Client: A phenylalanine sits beside a cysteine in a loop of this site. The target is a RING-type domain-containing protein from Isochrysidales, possibly just one domain of it.

Target sequence: MGNQASAGRPPQVSPEHLRPSPKVSQRAEFDERALRRAILERRLAPCTRGQDEASPHLDECPICMLNFPGGLNRSSCCKQPICTECYLQVAPRMSSRGVSCPFCKKDNYTVGYFGPPSAAARAKARQEEQLALASARKEPEPARGN

Starting antibody Fv: VH: QVQLVQSGAEVKKPGSSVKVSCKASGGIFKNYRYSWVRQAPGQGLEWMGSIYLKVDQRNYAQKFQGRVTITADESTSTAYMELSSLRSEDTAVYYCARSRGVAFDHWGQGTLVTVSS VL: DIQMTQSPSSVSASVGDRVTITCRASQGIIIFLNWYQQKPGKAPKLLIYAASRLKSGVPSRFSGSGSGTDFTLTISSLQPEDFATYYCQQDLVDTTFGQGTKVEIK

The two are predicted to dock like this:
């Protein structure tokens, strides 16, 4: 069972989303057949077009700062998201060997893809956002002068 | 809306310490890396270190190892930088900056620390 | 430590000129290279991240290119508000800034 797949009809992956944009294709050397297979087998997120504007159903890739539908890859170490285009530039061989996490710097960077977030996961994220906003209203400890 | 608001300017004597605060708003505090970058008058930018609470990680530039302590208080969404054993060459503007990934996309307004005898 | 070397240290240019600033890393940094603009008395402002991606709200006359060790910031047609100091910064191994490039009016 996919942890984040919806109960309804799973979306079919459009052919243009089985490979990265031409700009990334020209710069990163990766096995296109292996990538297509990984995306079709839902081991990596599809290469959808990123959007500049955030919205509740999009997830931001912190490397390119674009927003993507359908969920993103997540690191095993710190759970940080990454789109497949950015992942290919960090790990073009799609292997953890010799690759450090770009976020927490842990060795042997591994990502997983679990589809779009579930309704429960979205509700949890919204709750955490509300708590963060409430925390931001507290007065900080004053900076110490001497 | 993301804002990083720093504590006010300070004048310090050599040998003392300074602690600068950086209050963040916008987003979940622990999901971001907070870095401290200083700039001496007429000089370039110099990274001092960072804190990333999600994985309880602190990193310090080798130059400042042993003199700088970076902390954070998630309950107030505030990061702190303390620099000890101050010298006149520590006179600088101290910035906090936030990143989720790799780039510092938001910066505080800066805190001038003047070290003079 | 990864050392970042910017060239040139300063540029004297006129409005409308094409300005190119280079940044060289002492080791490969993949695409983990950012560009900042700083005006006197102000905090730095992110222009370009991930070597070539334009930050939202930054004019399209700014562009970045490169990967590995050699990176370039280009201003295609210099405007009066572009007179500032520009910094490159790597974020693969901790963080290191270049020494800065001051762009001045001729």
């Amino acid at each position: 069972m996919g942890n984040q797949a919806s109960a309804g009809r799973p979306p079919q992956v459009s052919p243009e989303h089985l490979r990265p944009s031409p700009k990334v294709s020209q710069r990163a050397e990766f096995d296109e057949r292996a990538l297509r297979r990984a995306i079709l087998e839902r081991r990596l997120a599809p290469c959808t077009r990123g959007q500049d504007e955030a919205s509740p159903h999009l997830d931001e890739c912190p490397i390119c700062m674009l927003n993507f539908p359908g969920g993103l890859n997540r690191s095993s170490c710190c759970k940080q998201p990454i789109c497949t285009e950015c992942y290919l530039q960090v790990a073009p061989r799609m292997s953890s060997r010799g690759v450090s996490c770009p976020f927490c710097k842990k060795d042997n960077y591994t990502v997983g893809y679990f589809g779009p977030p579930s309704a429960a996961a979205r509700a949890k994220a919204r709750q955490e956002e509300q708590l963060a906003l409430a925390s931001a209203r507290k007065e900080p400890e004053p900076a110490r002068g001497n | 809306q993301v804002q990083l608001v720093q504590s006010g300017a300070e004048v310090k004597k050599p040998g003392s310490s300074v602690k600068v605060s950086c209050k963040a708003s916008g987003g979940i505090f622990k999901n971001y890396r907070y870095s401290w970058v200083r700039q001496a008058p007429g000089q370039g930018l110099e990274w001092m270190g960072s804190i990333y609470l999600k994985v309880d990680q602190r990193n310090y530039a080798q130059k400042f190892q042993g003199r700088v302590t970076i902390t954070a208080d998630e309950s107030t969404s505030t990061a702190y930088m303390e620099l000890s054993s101050l010298r006149s060459e520590d006179t600088a503007v101290y910035y906090c900056a936030r990143s989720r990934g790799v780039a510092f996309d938001h910066w505080g307004q800066g805190t001038l620390v003047t070290v003079s005898s | 430590d990864i050392q970042m070397t910017q060239s040139p240290s300063s540029v004297s240019a006129s409005v409308g000129d094409r300005v190119t600033i280079t940044c060289r890393a002492s080791q490969g940094i993949i695409i983990f290279l950012n560009w900042y603009q700083q005006k006197p008395g102000k905090a730095p402002k992110l222009l370009i991240y991930a070597a070539s991606r334009l930050k939202s709200g930054v004019p399209s006359r700014f562009s970045g290119s490169g990967s590995g060790t050699d990176f370039t910031l280009t201003i295609s047609s210099l405007q009066p508000e572009d007179f500032a100091t520009y910094y490159c910064q790597q974020d693969l191994v901790d963080t290191t800034f270049g020494q800065g490039t001051k762009v001045e009016i001729k």

Consultant: That is Phe103. Numbering is sequential along each chain; binder residues carry VH or VL, and the rest are the target's. All structures and binding changes here are computed, not measured. Each mutant is built on and compared with the incumbent, the best design so far.

Client: What about VL Tyr49Phe with VL Lys55Ser? The framework tyrosine lies against Ile63, Cys64 and Met65 and hydrogen-bonds to the Cys64 backbone. The lysine has no lasting contact.

Consultant: Predicted stability is essentially unchanged, so the starting design stays. Phenylalanine keeps only Met65, and serine makes no regular contact. The hydroxyl's bond appears dispensable.

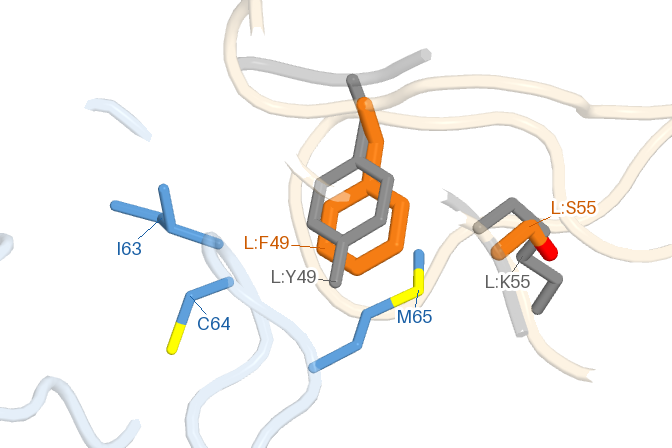
VL Tyr49Phe and VL Lys55Ser near Ile63, Cys64 and Met65, with old side chains gray, new ones orange and target residues blue. The close-ups each come from a single predicted structure, whose polar contacts are dashed; the description keeps to bonds found in a majority of the models.

Client: And VH Arg100Lys? This CDR-H3 arginine forms a salt bridge with Glu60 and rests on Pro62 and Pro81.

Consultant: The prediction is neutral, and the incumbent stands. The pose shifts, but lysine keeps the salt bridge and its backbone bonds to Gln80. One positive side chain seems to serve as well as the other.

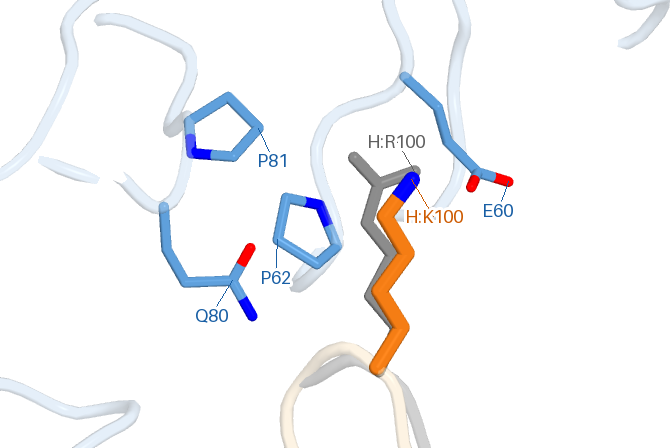
VH Arg100Lys with Glu60, Pro62, Gln80 and Pro81.

Client: VH Arg33, in CDR-H1, hydrogen-bonds to the Phe103 backbone. What does VH Arg33Leu do?

Consultant: It is predicted to destabilize the complex severely and is dropped. No reliable binding arrangement emerges. Leucine's side chain cannot donate a hydrogen bond, so the arginine probably anchors this loop.

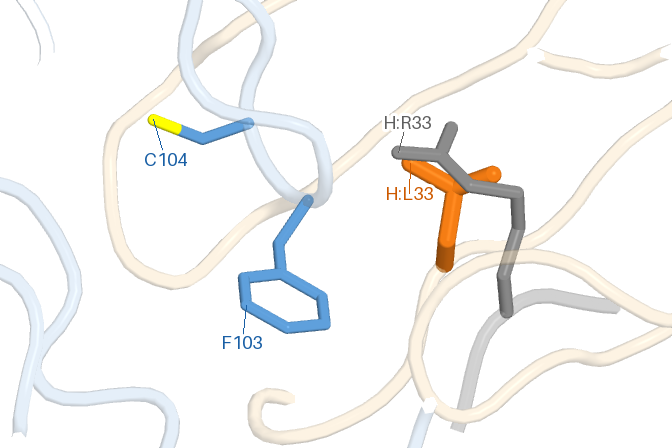
VH Arg33Leu beside Phe103 and Cys104.

Client: Take VH Val102Thr, VL Ile30Ser and VL Ala51Ile together. The valine grazes Pro62, the isoleucine grazes Gln89, and the alanine has no regular partner.

Consultant: This mutant is predicted to stabilize the complex and becomes the incumbent. VL Ser30 hydrogen-bonds to the Gln89 backbone, VL Ile51 brushes Arg27, and VH Thr102 holds no steady contact. Framework VH Thr76 also gains Lys138 and Glu139. The new bond may help, but no substitution can be credited alone.

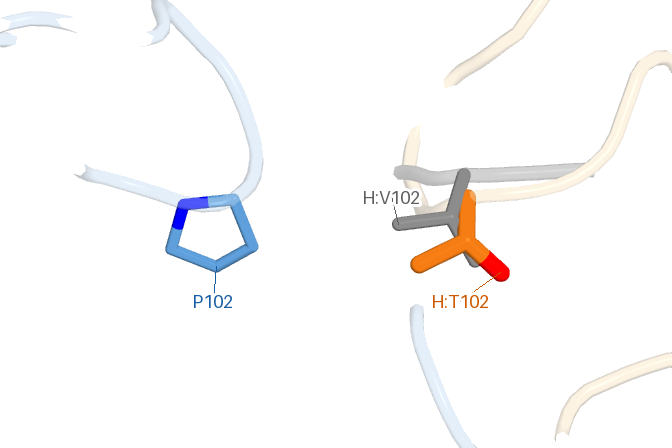
VH Val102Thr near the target's Pro102.

Client: How about VH Ile28Thr, VH Arg33Gly and VH Arg100Asn? The isoleucine lies against Glu128, Glu129 and Ala132. The arginines hold, respectively, the Phe103 backbone and Glu60 with Pro62.

Consultant: A large destabilization is predicted, with no trustworthy pose, so the incumbent remains. Losing VH Arg33 could be enough, given the leucine result, though the other substitutions may contribute.

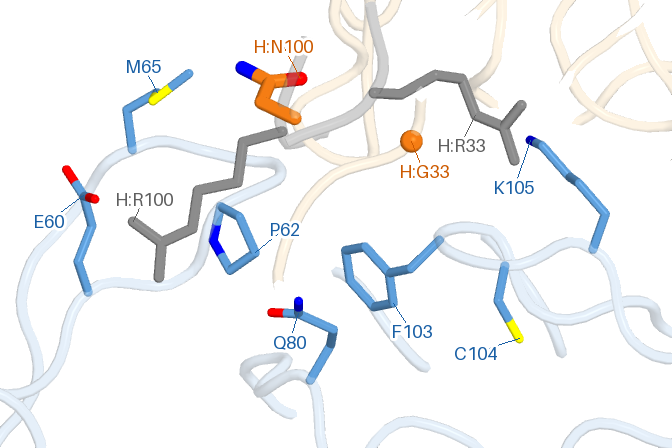
VH Arg100Asn and VH Arg33Gly amid Glu60, Pro62, Gln80, Phe103 and Lys105.

Client: What happens with VL Arg53Thr? That CDR-L2 arginine leans on Cys64.

Consultant: It is predicted to destabilize the complex and is not kept. Threonine makes no lasting contact, and VH Thr76 loses Lys138 and Glu139. The shorter side chain presumably cannot reach Cys64.

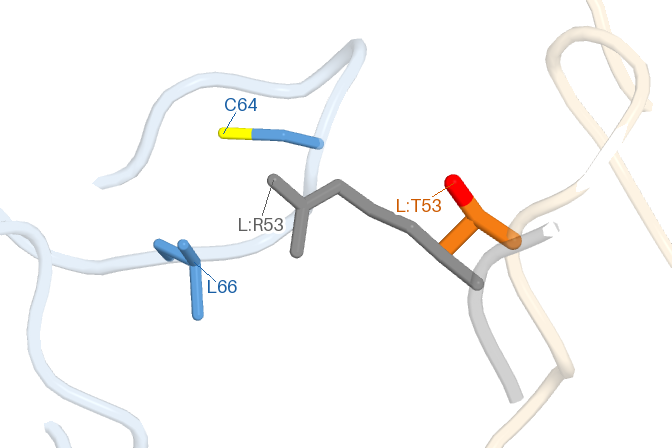
VL Arg53Thr near Cys64 and Leu66.

Client: Consider VH Asn31Ser, VH Lys54Arg and VL Tyr49Phe. The asparagine's backbone bonds to Gln80, the lysine touches Cys78 and bonds to its backbone, and the tyrosine still bonds to Cys64.

Consultant: Modelled stability hardly moves, and the incumbent holds. In a shifted pose, serine only skims Gln80, arginine reproduces the lysine's contacts, and phenylalanine covers Cys64 and Met65. VL Ile31 and VL Phe32 pick up Ile63, perhaps offsetting the lost bonds.

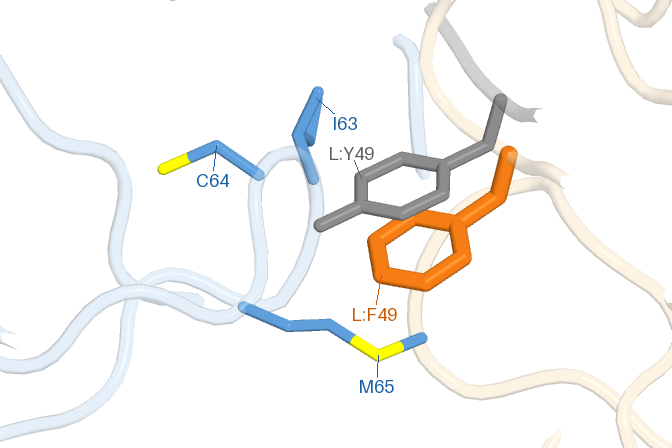
VL Tyr49Phe against Ile63, Cys64 and Met65.

Client: And VH Gly27Ser, VH Arg33Thr and VL Ser30Met? The glycine just reaches Glu129 and Leu133, the arginine bonds to Phe103, and the serine to Gln89.

Consultant: Together they are predicted to destabilize the complex greatly, so they are discarded. The pose moves: VH Ser27 brushes Ala132, VL Met30 meets Val90, and VH Thr33 has no steady partner. The missing arginine is again the likeliest cause, since threonine is probably too short to replace its bond.

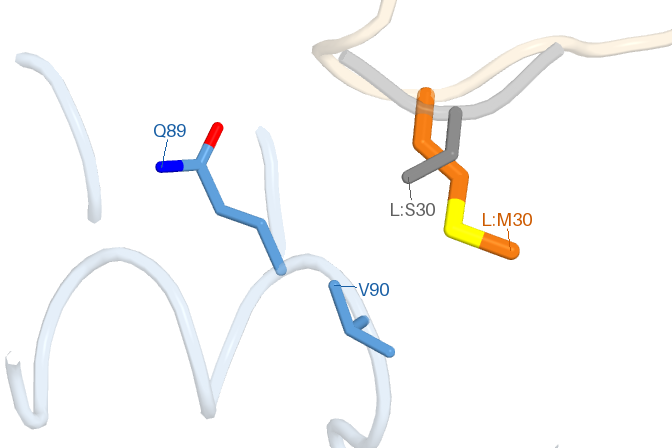
VL Ser30Met beside Gln89 and Val90.

Client: What of VL Ser52Asp with VL Leu92Gly? The CDR-L2 serine hydrogen-bonds to Arg27, and the CDR-L3 leucine lightly touches Lys105.

Consultant: The pair is predicted to stabilize the complex, giving a new incumbent. Aspartate forms salt bridges with Lys23 and Arg27, while glycine stays marginal at Lys105. A negative charge facing this positive helix is the plausible explanation, though it is not tested alone.

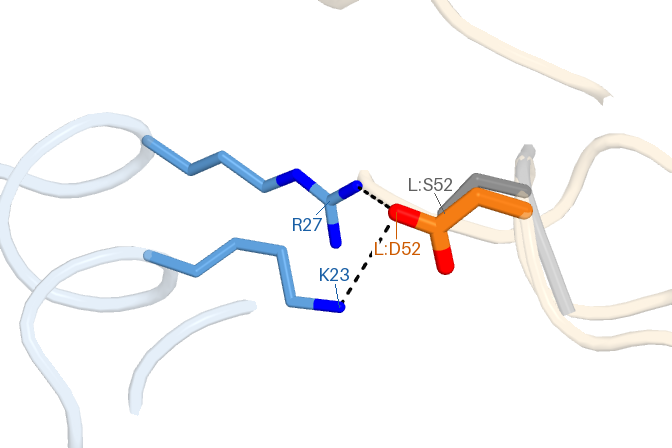
VL Ser52Asp facing Lys23 and Arg27.

Client: Then VL Lys55Leu with VL Gly92Phe? These have only glancing contacts, with Met65 and Lys105 respectively.

Consultant: No real change is predicted, and neither is carried forward. Both replacements remain on the fringe of the same partners, so the added hydrophobic surface apparently finds little to cover.

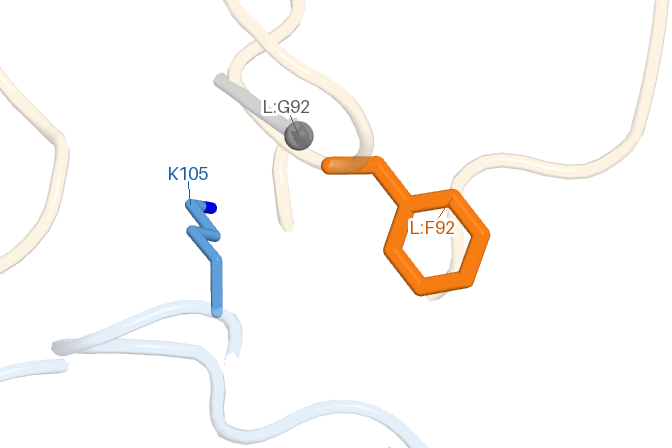
VL Gly92Phe near Lys105.

Client: What about VL Ser30Leu, at the CDR-L1 position that bonds to the Gln89 backbone?

Consultant: Leucine is predicted to stabilize the complex, and this mutant takes over as incumbent. It settles against Val90, as does neighbouring VL Ile31. Covering that nonpolar side chain seems worth more than the serine's bond. Methionine also reached Val90, but any benefit may have been masked by the loss of VH Arg33.

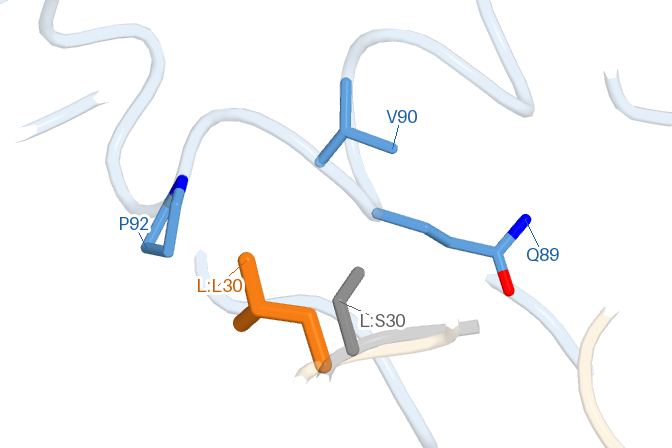
VL Ser30Leu with Gln89, Val90 and Pro92.

Client: Suppose we combine VH Ile28Tyr, VH Gly101Trp and VL Ile31Thr. VH Ile28 contacts Glu129 and Ala132; the glycine skims Pro62, Ile63, Pro102 and Phe103; VL Ile31 rests on Gln89 and Val90.

Consultant: The predicted destabilization is severe, and the incumbent stays. No dependable pose is found. Tryptophan may not fit where glycine is already so closely surrounded, but the changes to either isoleucine could also matter.

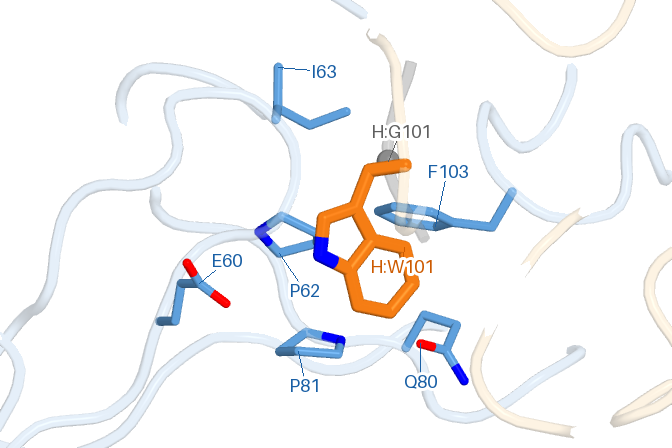
VH Gly101Trp among Pro62, Ile63, Gln80, Pro81 and Phe103.

Client: And VH Val55Thr? This CDR-H2 valine sits against Cys78 and Cys104.

Consultant: It is predicted to stabilize the complex and becomes the incumbent. Threonine keeps those contacts and adds Cys77. VH Arg33 gains a bond to the Pro102 backbone and lies against Lys105 despite their like charges, while VH Gln57 loses its bond to Cys104. A similarly shaped but more polar side chain may suit these cysteines, although no new hydrogen bond from threonine explains the gain.

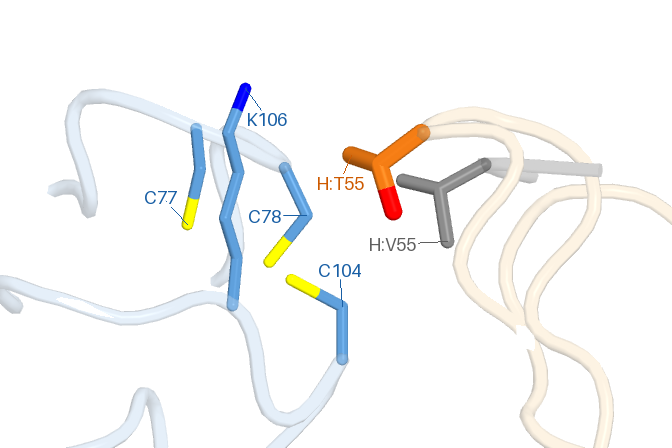
VH Val55Thr beside Cys77, Cys78, Cys104 and Lys106.

Client: What does VH Arg100Ser do, given the arginine's salt bridge with Glu60 and contact with Pro62?

Consultant: Predicted stability stays about level, and the arginine is retained. Serine loses the bridge and only brushes Pro62 and Phe103. The charge pair apparently adds little, perhaps because its attraction is offset by the cost of shedding water.

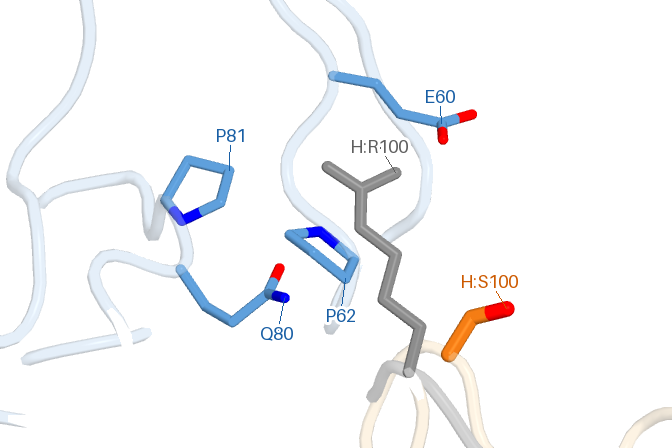
VH Arg100Ser with Glu60, Pro62, Gln80 and Pro81.

Client: How do VH Asn31Tyr, VH Arg100Asn and VL Tyr49Ile fare? The originals engage Gln80, Glu60 with Pro62, and Cys64 with Met65, respectively.

Consultant: They are predicted to destabilize the complex sharply and are set aside. The pose shifts, with VH Tyr31 bonding to Glu128, VH Asn100 keeping only Pro62, and VL Ile49 only Met65. VH Arg33 loses Pro102 and Lys105. Since serine is tolerated at VH position 100, the lost salt bridge alone is an unlikely cause. The added bulk at VH position 31 or the missing ring at VL position 49 may matter more.

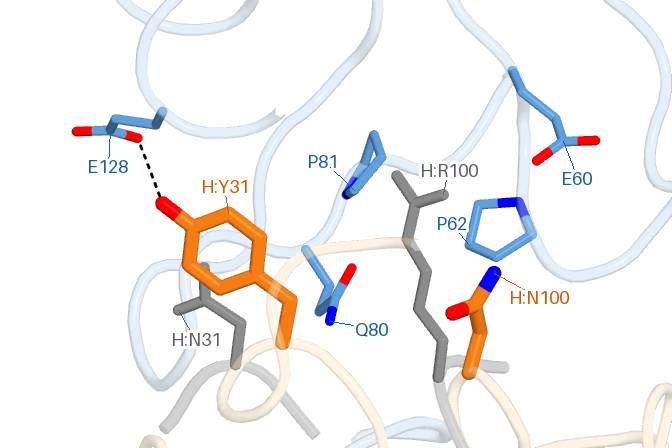
VH Arg100Asn and VH Asn31Tyr with Glu60, Pro62, Gln80 and Glu128.

Client: And VH Arg100Lys on this incumbent, where the arginine still engages Glu60 and Pro62?

Consultant: The prediction is again neutral, so arginine stays. Lysine preserves both contacts and adds Met65, consistent with a tolerant position.

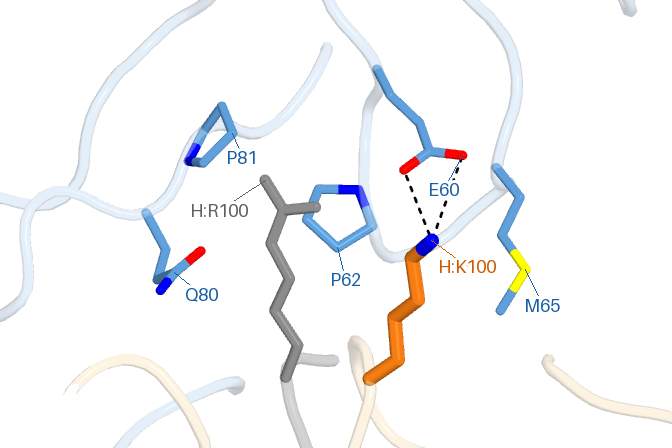
VH Arg100Lys with Glu60, Pro62, Met65, Gln80 and Pro81.

Client: Which design is best overall?

Consultant: The incumbent carrying VH Val55Thr and VH Val102Thr, with VL Ile30Leu, VL Ala51Ile, VL Ser52Asp and VL Leu92Gly. Its complex is predicted to be far more stable than the starting one, and the interface is modelled with confidence.

Final sequences: VH: QVQLVQSGAEVKKPGSSVKVSCKASGGIFKNYRYSWVRQAPGQGLEWMGSIYLKTDQRNYAQKFQGRVTITADESTSTAYMELSSLRSEDTAVYYCARSRGTAFDHWGQGTLVTVSS VL: DIQMTQSPSSVSASVGDRVTITCRASQGILIFLNWYQQKPGKAPKLLIYAIDRLKSGVPSRFSGSGSGTDFTLTISSLQPEDFATYYCQQDGVDTTFGQGTKVEIK

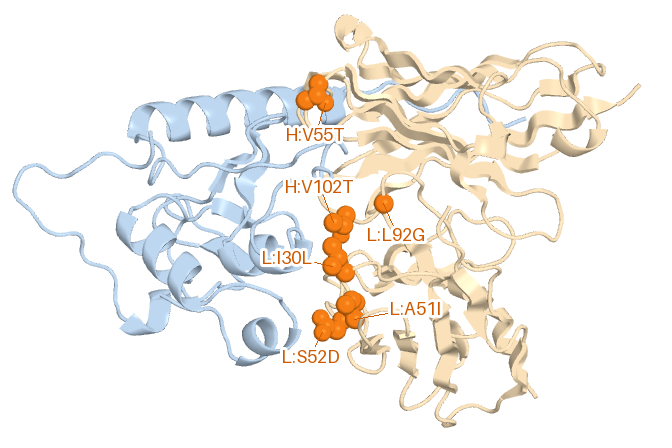
The whole final complex, target pale blue and binder pale orange, with side chains that differ from the start as orange spheres.

Client: So what does this target want from a binder?

Consultant: Above all, the predictions favor arginine at VH position 33, donating hydrogen bonds to the Pro102 and Phe103 backbone. Nearby, they favor threonine at VH position 55 against Cys77, Cys78 and Cys104, with VH Tyr52 and VH Lys54 bonding to Gln80 and Cys78.

On VL, they favor leucine at position 30 over Val90 and Pro92, supported by VL Ile31 and VL Phe32, and the long arginine at position 53 reaching Cys64. Aspartate at position 52 probably helps opposite Lys23 and Arg27, and an aromatic ring at position 49 looks safest over Cys64 and Met65. VH position 100 accepts arginine, lysine or serine.

They argue against replacing VH Arg33 or shortening VL Arg53. Less certainly, because those substitutions come in groups, they also argue against large aromatic side chains at VH positions 28, 31 and 101.